User: A leucine on one helix of my target, a transcriptional regulator, offers a hydrophobic spot among arginines and lysines. How does my 63-residue minibinder sit around it?

Target sequence: MQISSRFTIAIHIFVCIKTFEEDHKITSEFLASSTNVNPVIIRKILLQLKSSGLIEVQRGSGGSSIAKPLDQISFLDIYKAVECIEKGKLFHFHENPNQECPVGKNIHNILDDKLEQVQKALEDELKKITLDQVINDLKKFIK

Starting binder sequence: SYQEAWRATLEIFMTVADLFLDKDNKLDPDEKDKVIEEYKRIAGEDANEEIISEFIEFFLDLQ

Advisor: Every structure and effect described here is computed by a predictive model, not measured. That leucine is the target's L47, and the binder surrounds it with L10 and F13 from helix 1 and F55, F59 and L62 from helix 3. Farther out, binder D18 forms a salt bridge with target K44, while binder E57 and D61 pair with target R59. Each variant is compared with the working design, the best sequence up to that point.

User: What does F59W do?

Advisor: The predicted effect is positive. On binder helix 3, phenylalanine lies against target R43 and L47. Tryptophan keeps both and also reaches V40 and K44, so its larger ring probably covers this stretch of the target more fully. Binder E57 and D61 lose their packing against target R59 and G60, respectively, but F59W enters the working design.

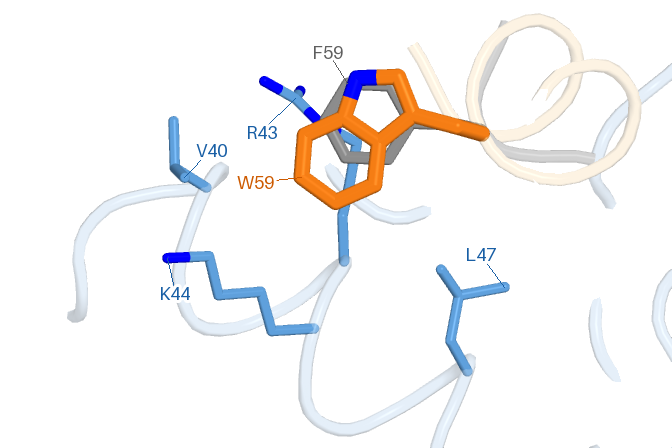
F59W is shown with the old side chain in gray, the new one in orange, and target V40, R43, K44 and L47 in blue. Throughout, dashed lines are the polar contacts of just the one model drawn; only those that persist from model to model count as bonds in the text.

User: And F58L, next door?

Advisor: It is predicted to stabilize the complex greatly, and it is carried forward. Both side chains touch target L47 and K50, but leucine exchanges contact with R59 for V57, and binder D61 settles back against target G60. The smaller, branched side chain may fit better between the target's helix and strand.

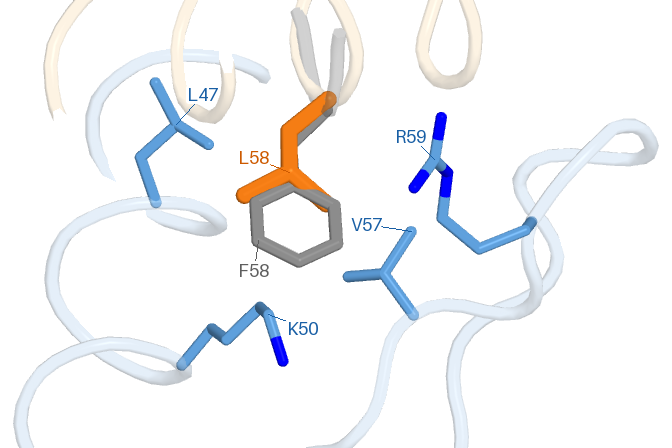
F58L is shown beside target L47, K50, V57 and R59.

User: How does A17I+N25G+W59F+D61M fare?

Advisor: This variant is predicted to be very damaging. In the binder, I17 only grazes target K44, G25 gives up target V40, and F59 loses tryptophan's reach to V40 and K44. Binder M61 touches target V57 and R59 but lacks aspartate's hydrogen bond to the G60 backbone. Undoing F59W plausibly contributes, though the substitutions cannot be separated here.

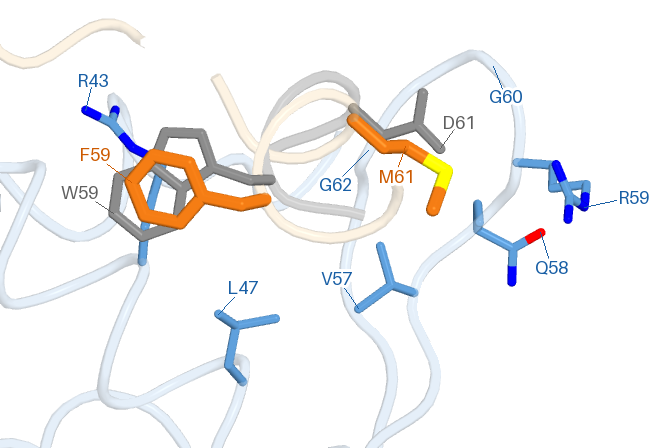
D61M and W59F are shown with target R43, L47, V57, Q58, R59, G60 and G62.

User: What about F13R?

Advisor: The predicted effect is strongly negative. Phenylalanine on helix 1 rests against target L47, whereas arginine finds no lasting partner, and binder M14 loses its backbone hydrogen bond with target K44. A likely cause is the arrival of a charge among hydrophobic side chains.

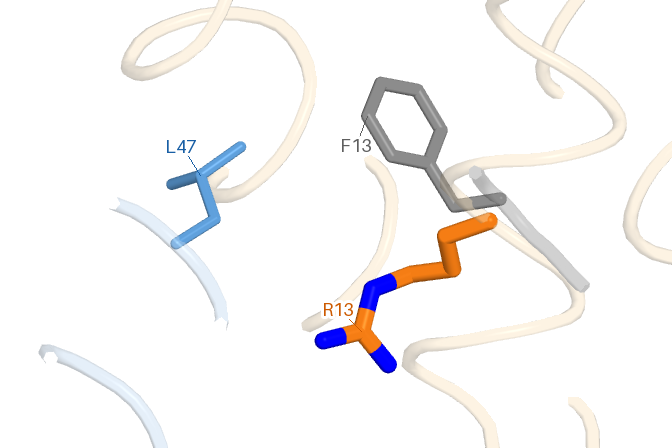
F13R is shown next to target L47.

User: What happens with L10Q+E11V+D18A+D61Q?

Advisor: It is predicted to destabilize the complex severely. In the working design, binder L10 meets target L47 and Q48, E11 skims target C84, D18 pairs with target K44, and D61 hydrogen-bonds to the target's G60 backbone. The variant cannot be placed reliably, so its contacts are unknown. Removing hydrophobic and charged anchors together may be too much.

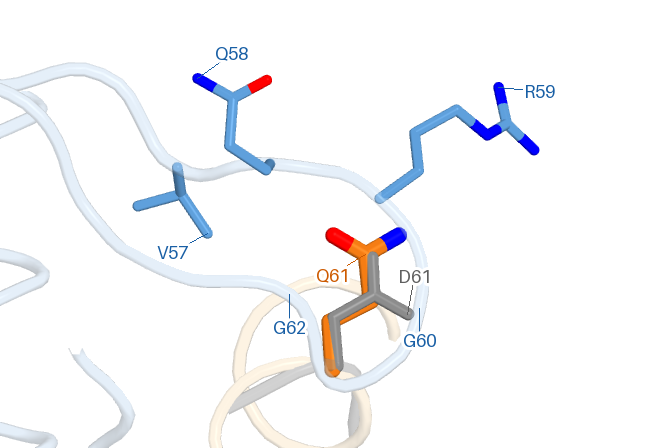
D61Q is shown with target V57, Q58, R59, G60 and G62.

User: How about K26Y, in the binder's loop?

Advisor: The predicted effect is negative. Lysine only brushes target E29 and R43, while tyrosine hydrogen-bonds to E29, and binder D61 gains a backbone bond with target S61. However, binder R7 loses its hydrogen bond to target S52, and D61 its packing against target G60. Those losses may outweigh the gains.

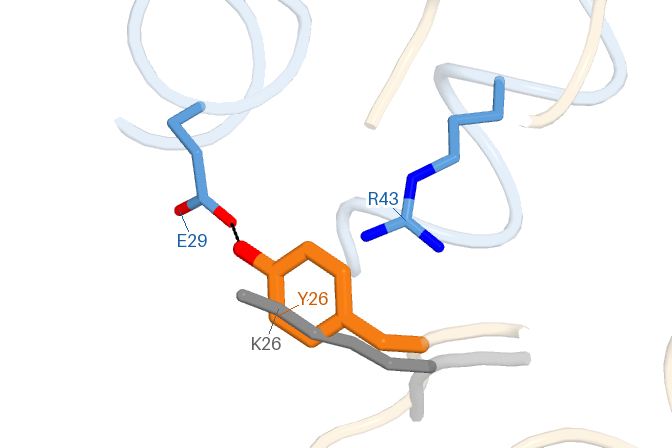
K26Y is shown near target E29 and R43.

User: What comes of R7K+T15K+N25G+W59F?

Advisor: A large negative effect is predicted. Binder K7 lacks arginine's hydrogen bond to target S52, and position 15 has no steady partner either way. Binder G25 lets go of target V40, and F59 retains only target R43 from the patch that tryptophan covers. The smaller ring is again a suspect, without being isolated.

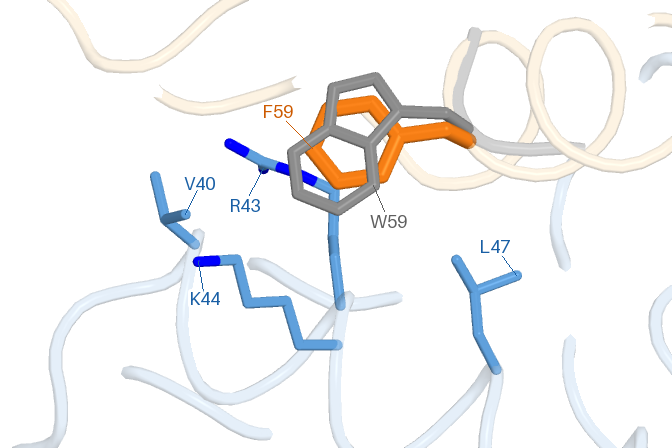
W59F is shown against target V40, R43, K44 and L47.

User: And Q63D, at the binder's C-terminus?

Advisor: It is predicted to be highly damaging. Glutamine lies against target R43, and aspartate forms a salt bridge with it instead. That looks attractive, so the contacts do not explain the result.

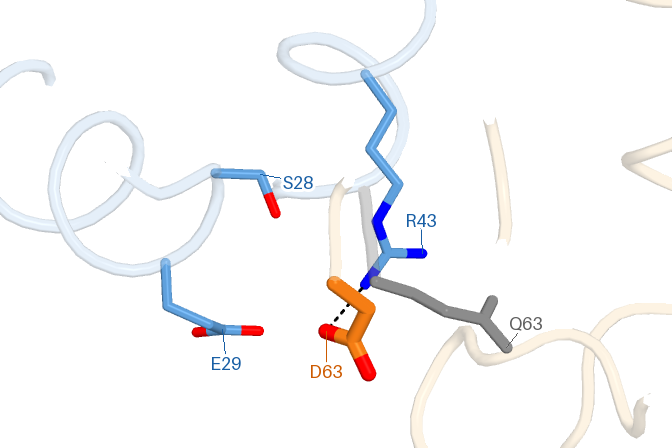
Q63D is shown with target S28, E29 and R43.

User: What does A17V+N25G+K26Y+F55I do?

Advisor: This combination is predicted to be advantageous, and all four substitutions join the working design. Binder G25 keeps the backbone hydrogen bond to target R43 but releases V40. The others make only glancing contact: V17 with target K44, Y26 with target E29 and R43, and I55 with target L47, which phenylalanine meets more closely.

Elsewhere, binder W6, L58 and L62 gain packing against target K50, R59 and G62, respectively. Binder W6 and R7 lose hydrogen bonds to target S51 and S52, and binder F13 eases away from L47. The binder may be seated a little differently, but no single substitution can take the credit, and K26Y alone is unfavorable.

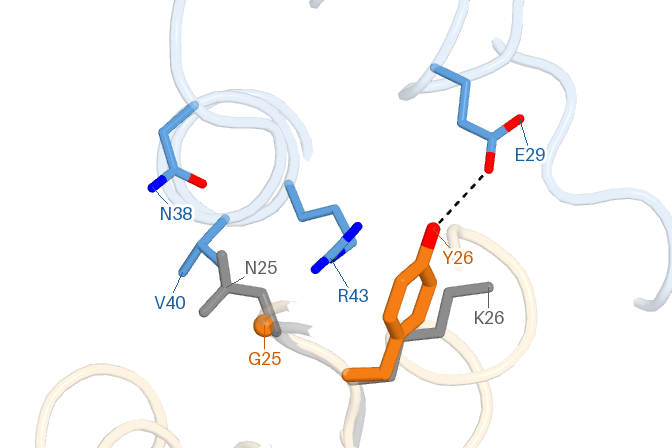
N25G and K26Y are shown with target E29, N38, V40 and R43.

User: What about G25S?

Advisor: It is predicted to destabilize the complex. Serine touches target V40 but loses glycine's backbone hydrogen bond to R43, and the backbone bond between binder M14 and target K44 also disappears. Both asparagine and glycine support the bond to R43, which may matter more here than touching V40.

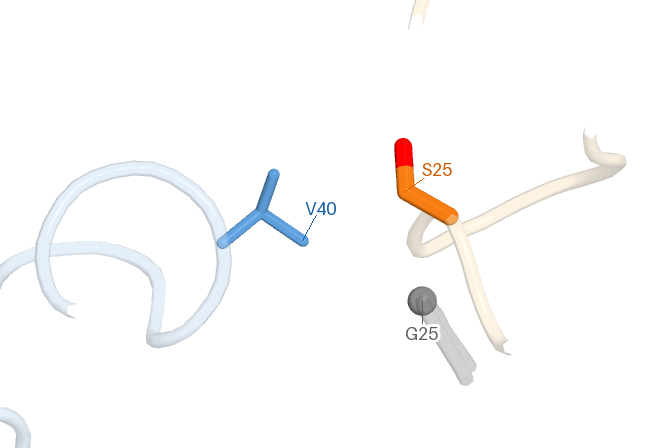
G25S is shown beside target V40.

User: How does D61A fare?

Advisor: It is predicted to be tolerated, with no real change, so D61 stays. Alanine still touches target G60 but gives up the hydrogen bond to its backbone and the salt bridge with R59. Binder E54 pairs with target R59 instead, which may compensate.

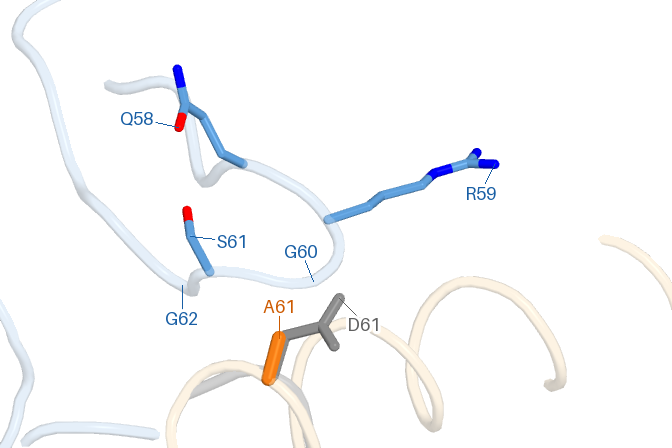
D61A is shown with target Q58, R59, G60, S61 and G62.

User: And F13V?

Advisor: The predicted effect is neutral, and the working design keeps F13. Phenylalanine now only grazes target L47, and valine has no steady target contact. Although the background differs, this suggests that the trouble with F13R lies in the arginine more than in losing the ring.

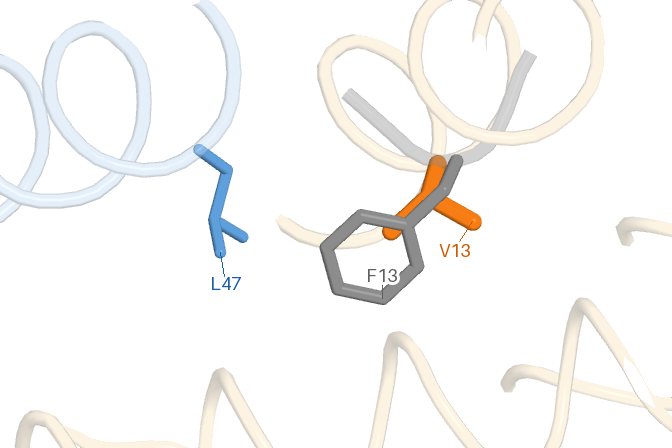
F13V is shown near target L47.

User: What happens with M14E+I52F+E57D+D61A?

Advisor: Marked destabilization is predicted. Binder E14 still meets target K44 but loses methionine's backbone bond to it and its packing against Q48. Binder position 52 stays out of contact, D57 loses a faint touch on target R59, and A61 keeps only target G60. Since D61A alone is tolerated, the cause probably involves the other substitutions or their combination with it.

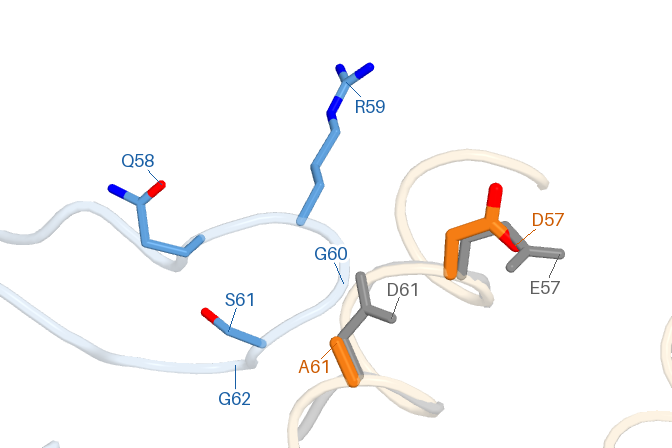
D61A and E57D are shown with target Q58, R59, G60, S61 and G62.

User: What does R7A do?

Advisor: Essentially no change is predicted, and R7 remains. In the working design, this helix 1 arginine hydrogen-bonds to the backbone of target A81, whereas alanine merely skims target S51. That bond seems dispensable, as polar contacts that compete with water often are.

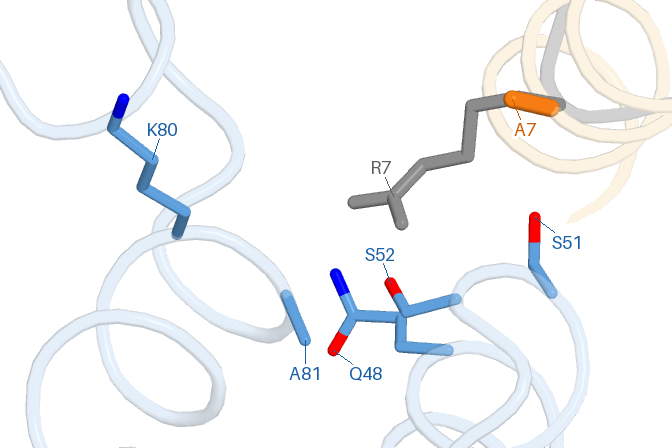
R7A is shown with target Q48, S51, S52, K80 and A81.

User: How about V17R?

Advisor: The predicted effect is strongly negative. Valine on helix 1 sits just within reach of target K44, and with arginine there is no dependable model of the complex. A long, positive side chain may be crowded or repelled near target R43 and K44.

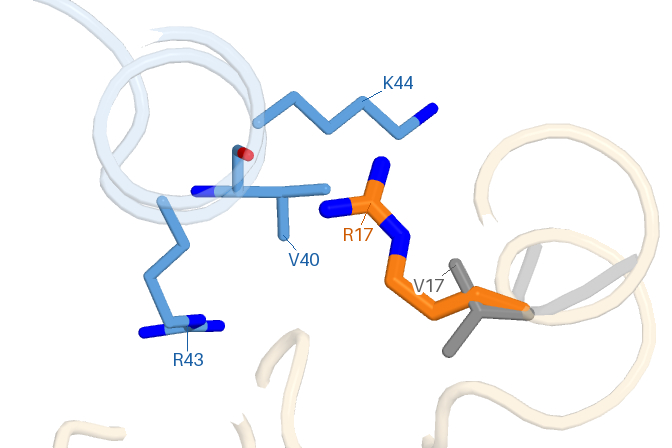
V17R is laid onto the working design's pose, beside target V40, R43 and K44.

User: And Y26L?

Advisor: This substitution is predicted to be tolerated without gain, so Y26 is kept. Tyrosine lightly touches target E29 and R43, and leucine just brushes R43. The aromatic ring appears to add little in this version of the loop.

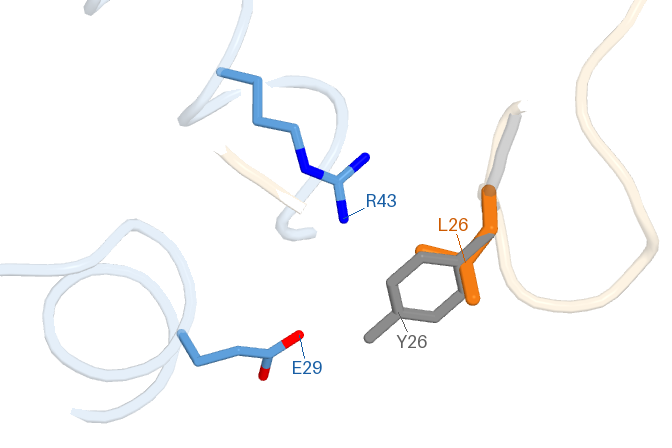
Y26L is shown near target E29 and R43.

User: What comes of W6S+F13I+D18E+W59Y?

Advisor: The set is predicted to be very damaging. Binder S6 loses tryptophan's hold on target K50 and S51, I13 has no steady partner, and E18 preserves the salt bridge with target K44. Binder Y59 lies against target R43 and hydrogen-bonds to it, but abandons V40, K44 and L47. Binder M14 also shifts from target Q48 toward L47. Losing both tryptophans is a plausible cause, though their shares are unknown.

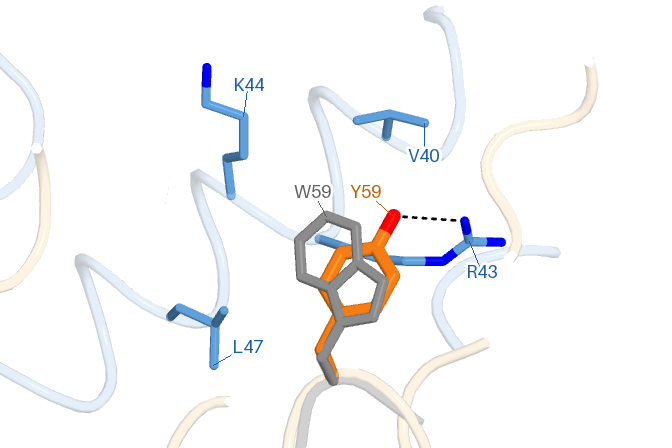
W59Y is shown against target V40, R43, K44 and L47.

User: What about L10S?

Advisor: A negative effect is predicted. Leucine on helix 1 covers target L47 and Q48, while serine hardly reaches S51. Binder F13 and M14 move onto target L47, but binder L58 and L62 lose it, suggesting that L10 helps organize the hydrophobic cluster.

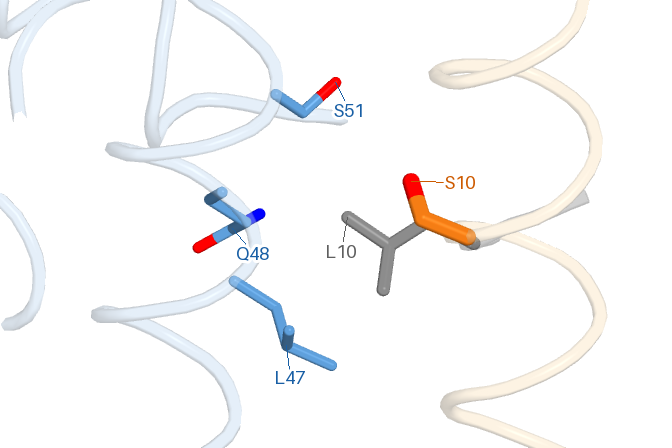
L10S is shown with target L47, Q48 and S51.

User: How does L62K fare?

Advisor: It is predicted to destabilize the complex greatly. Leucine at the end of helix 3 nestles among target R43, L46, L47, V57 and G62, with a backbone hydrogen bond to S28. The lysine variant has no trustworthy placement, probably because this largely hydrophobic pocket cannot accommodate a charge.

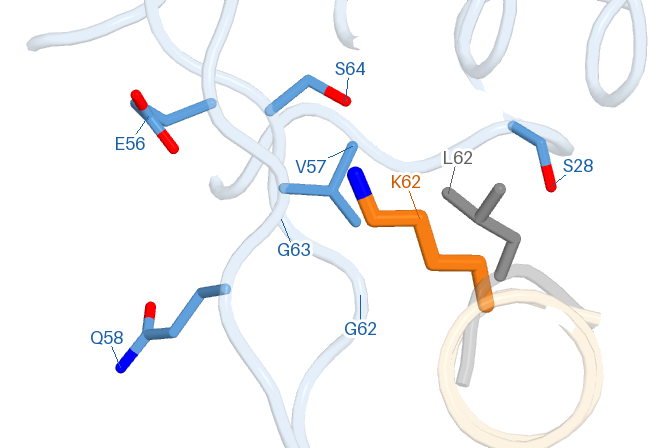
L62K is laid onto the working design's pose, with target S28, E56, V57, Q58, G62, G63 and S64.

User: Which design comes out best overall?

Advisor: It is the one carrying A17V+N25G+K26Y+F55I+F58L+W59, where W59 comes from F59W. Its predicted advantage over the start is large, and its interface is modelled with confidence, though whether it really binds is unknown.

Its sequence is: SYQEAWRATLEIFMTVVDLFLDKDGYLDPDEKDKVIEEYKRIAGEDANEEIISEIIELWLDLQ

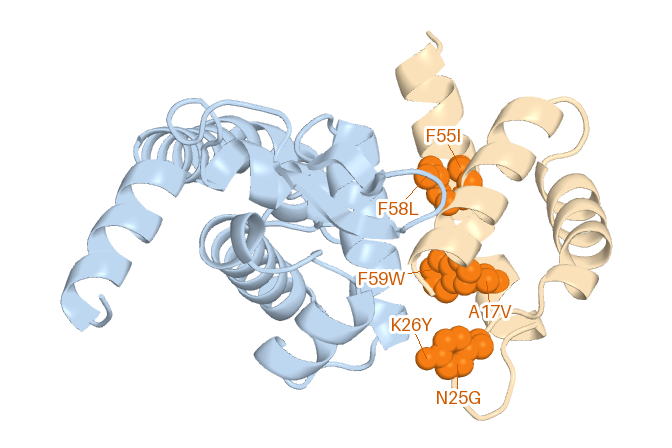
The whole final complex is shown with the target in pale blue, the binder in pale orange, and side chains that differ from the start as orange spheres.

User: So what does this target want from a binder?

Advisor: The predictions favor a well-fitted hydrophobic cluster around target L47. On the binder, that means tryptophan at 59 to span target V40, R43, K44 and L47, leucine over phenylalanine at 58, leucine at 62 for the pocket by target L46 and V57, and leucine at 10 to complete the cluster from helix 1.

Around this core, the favored design keeps binder W6 against target K50 and S51, and binder M14 and an acidic D18 against target K44, although those positions change only in combinations. At binder position 25, the predictions prefer glycine, with its backbone bond to target R43, over serine. Binder positions 7, 13, 26 and 61 are more forgiving, each accepting a smaller nonpolar side chain.

The predictions argue against positive charges at binder positions 13, 17 and 62, serine at 10, aspartate at 63, and smaller rings at 59. They favor preserving the fit of the core over adding a hydrogen bond or salt bridge at its edge.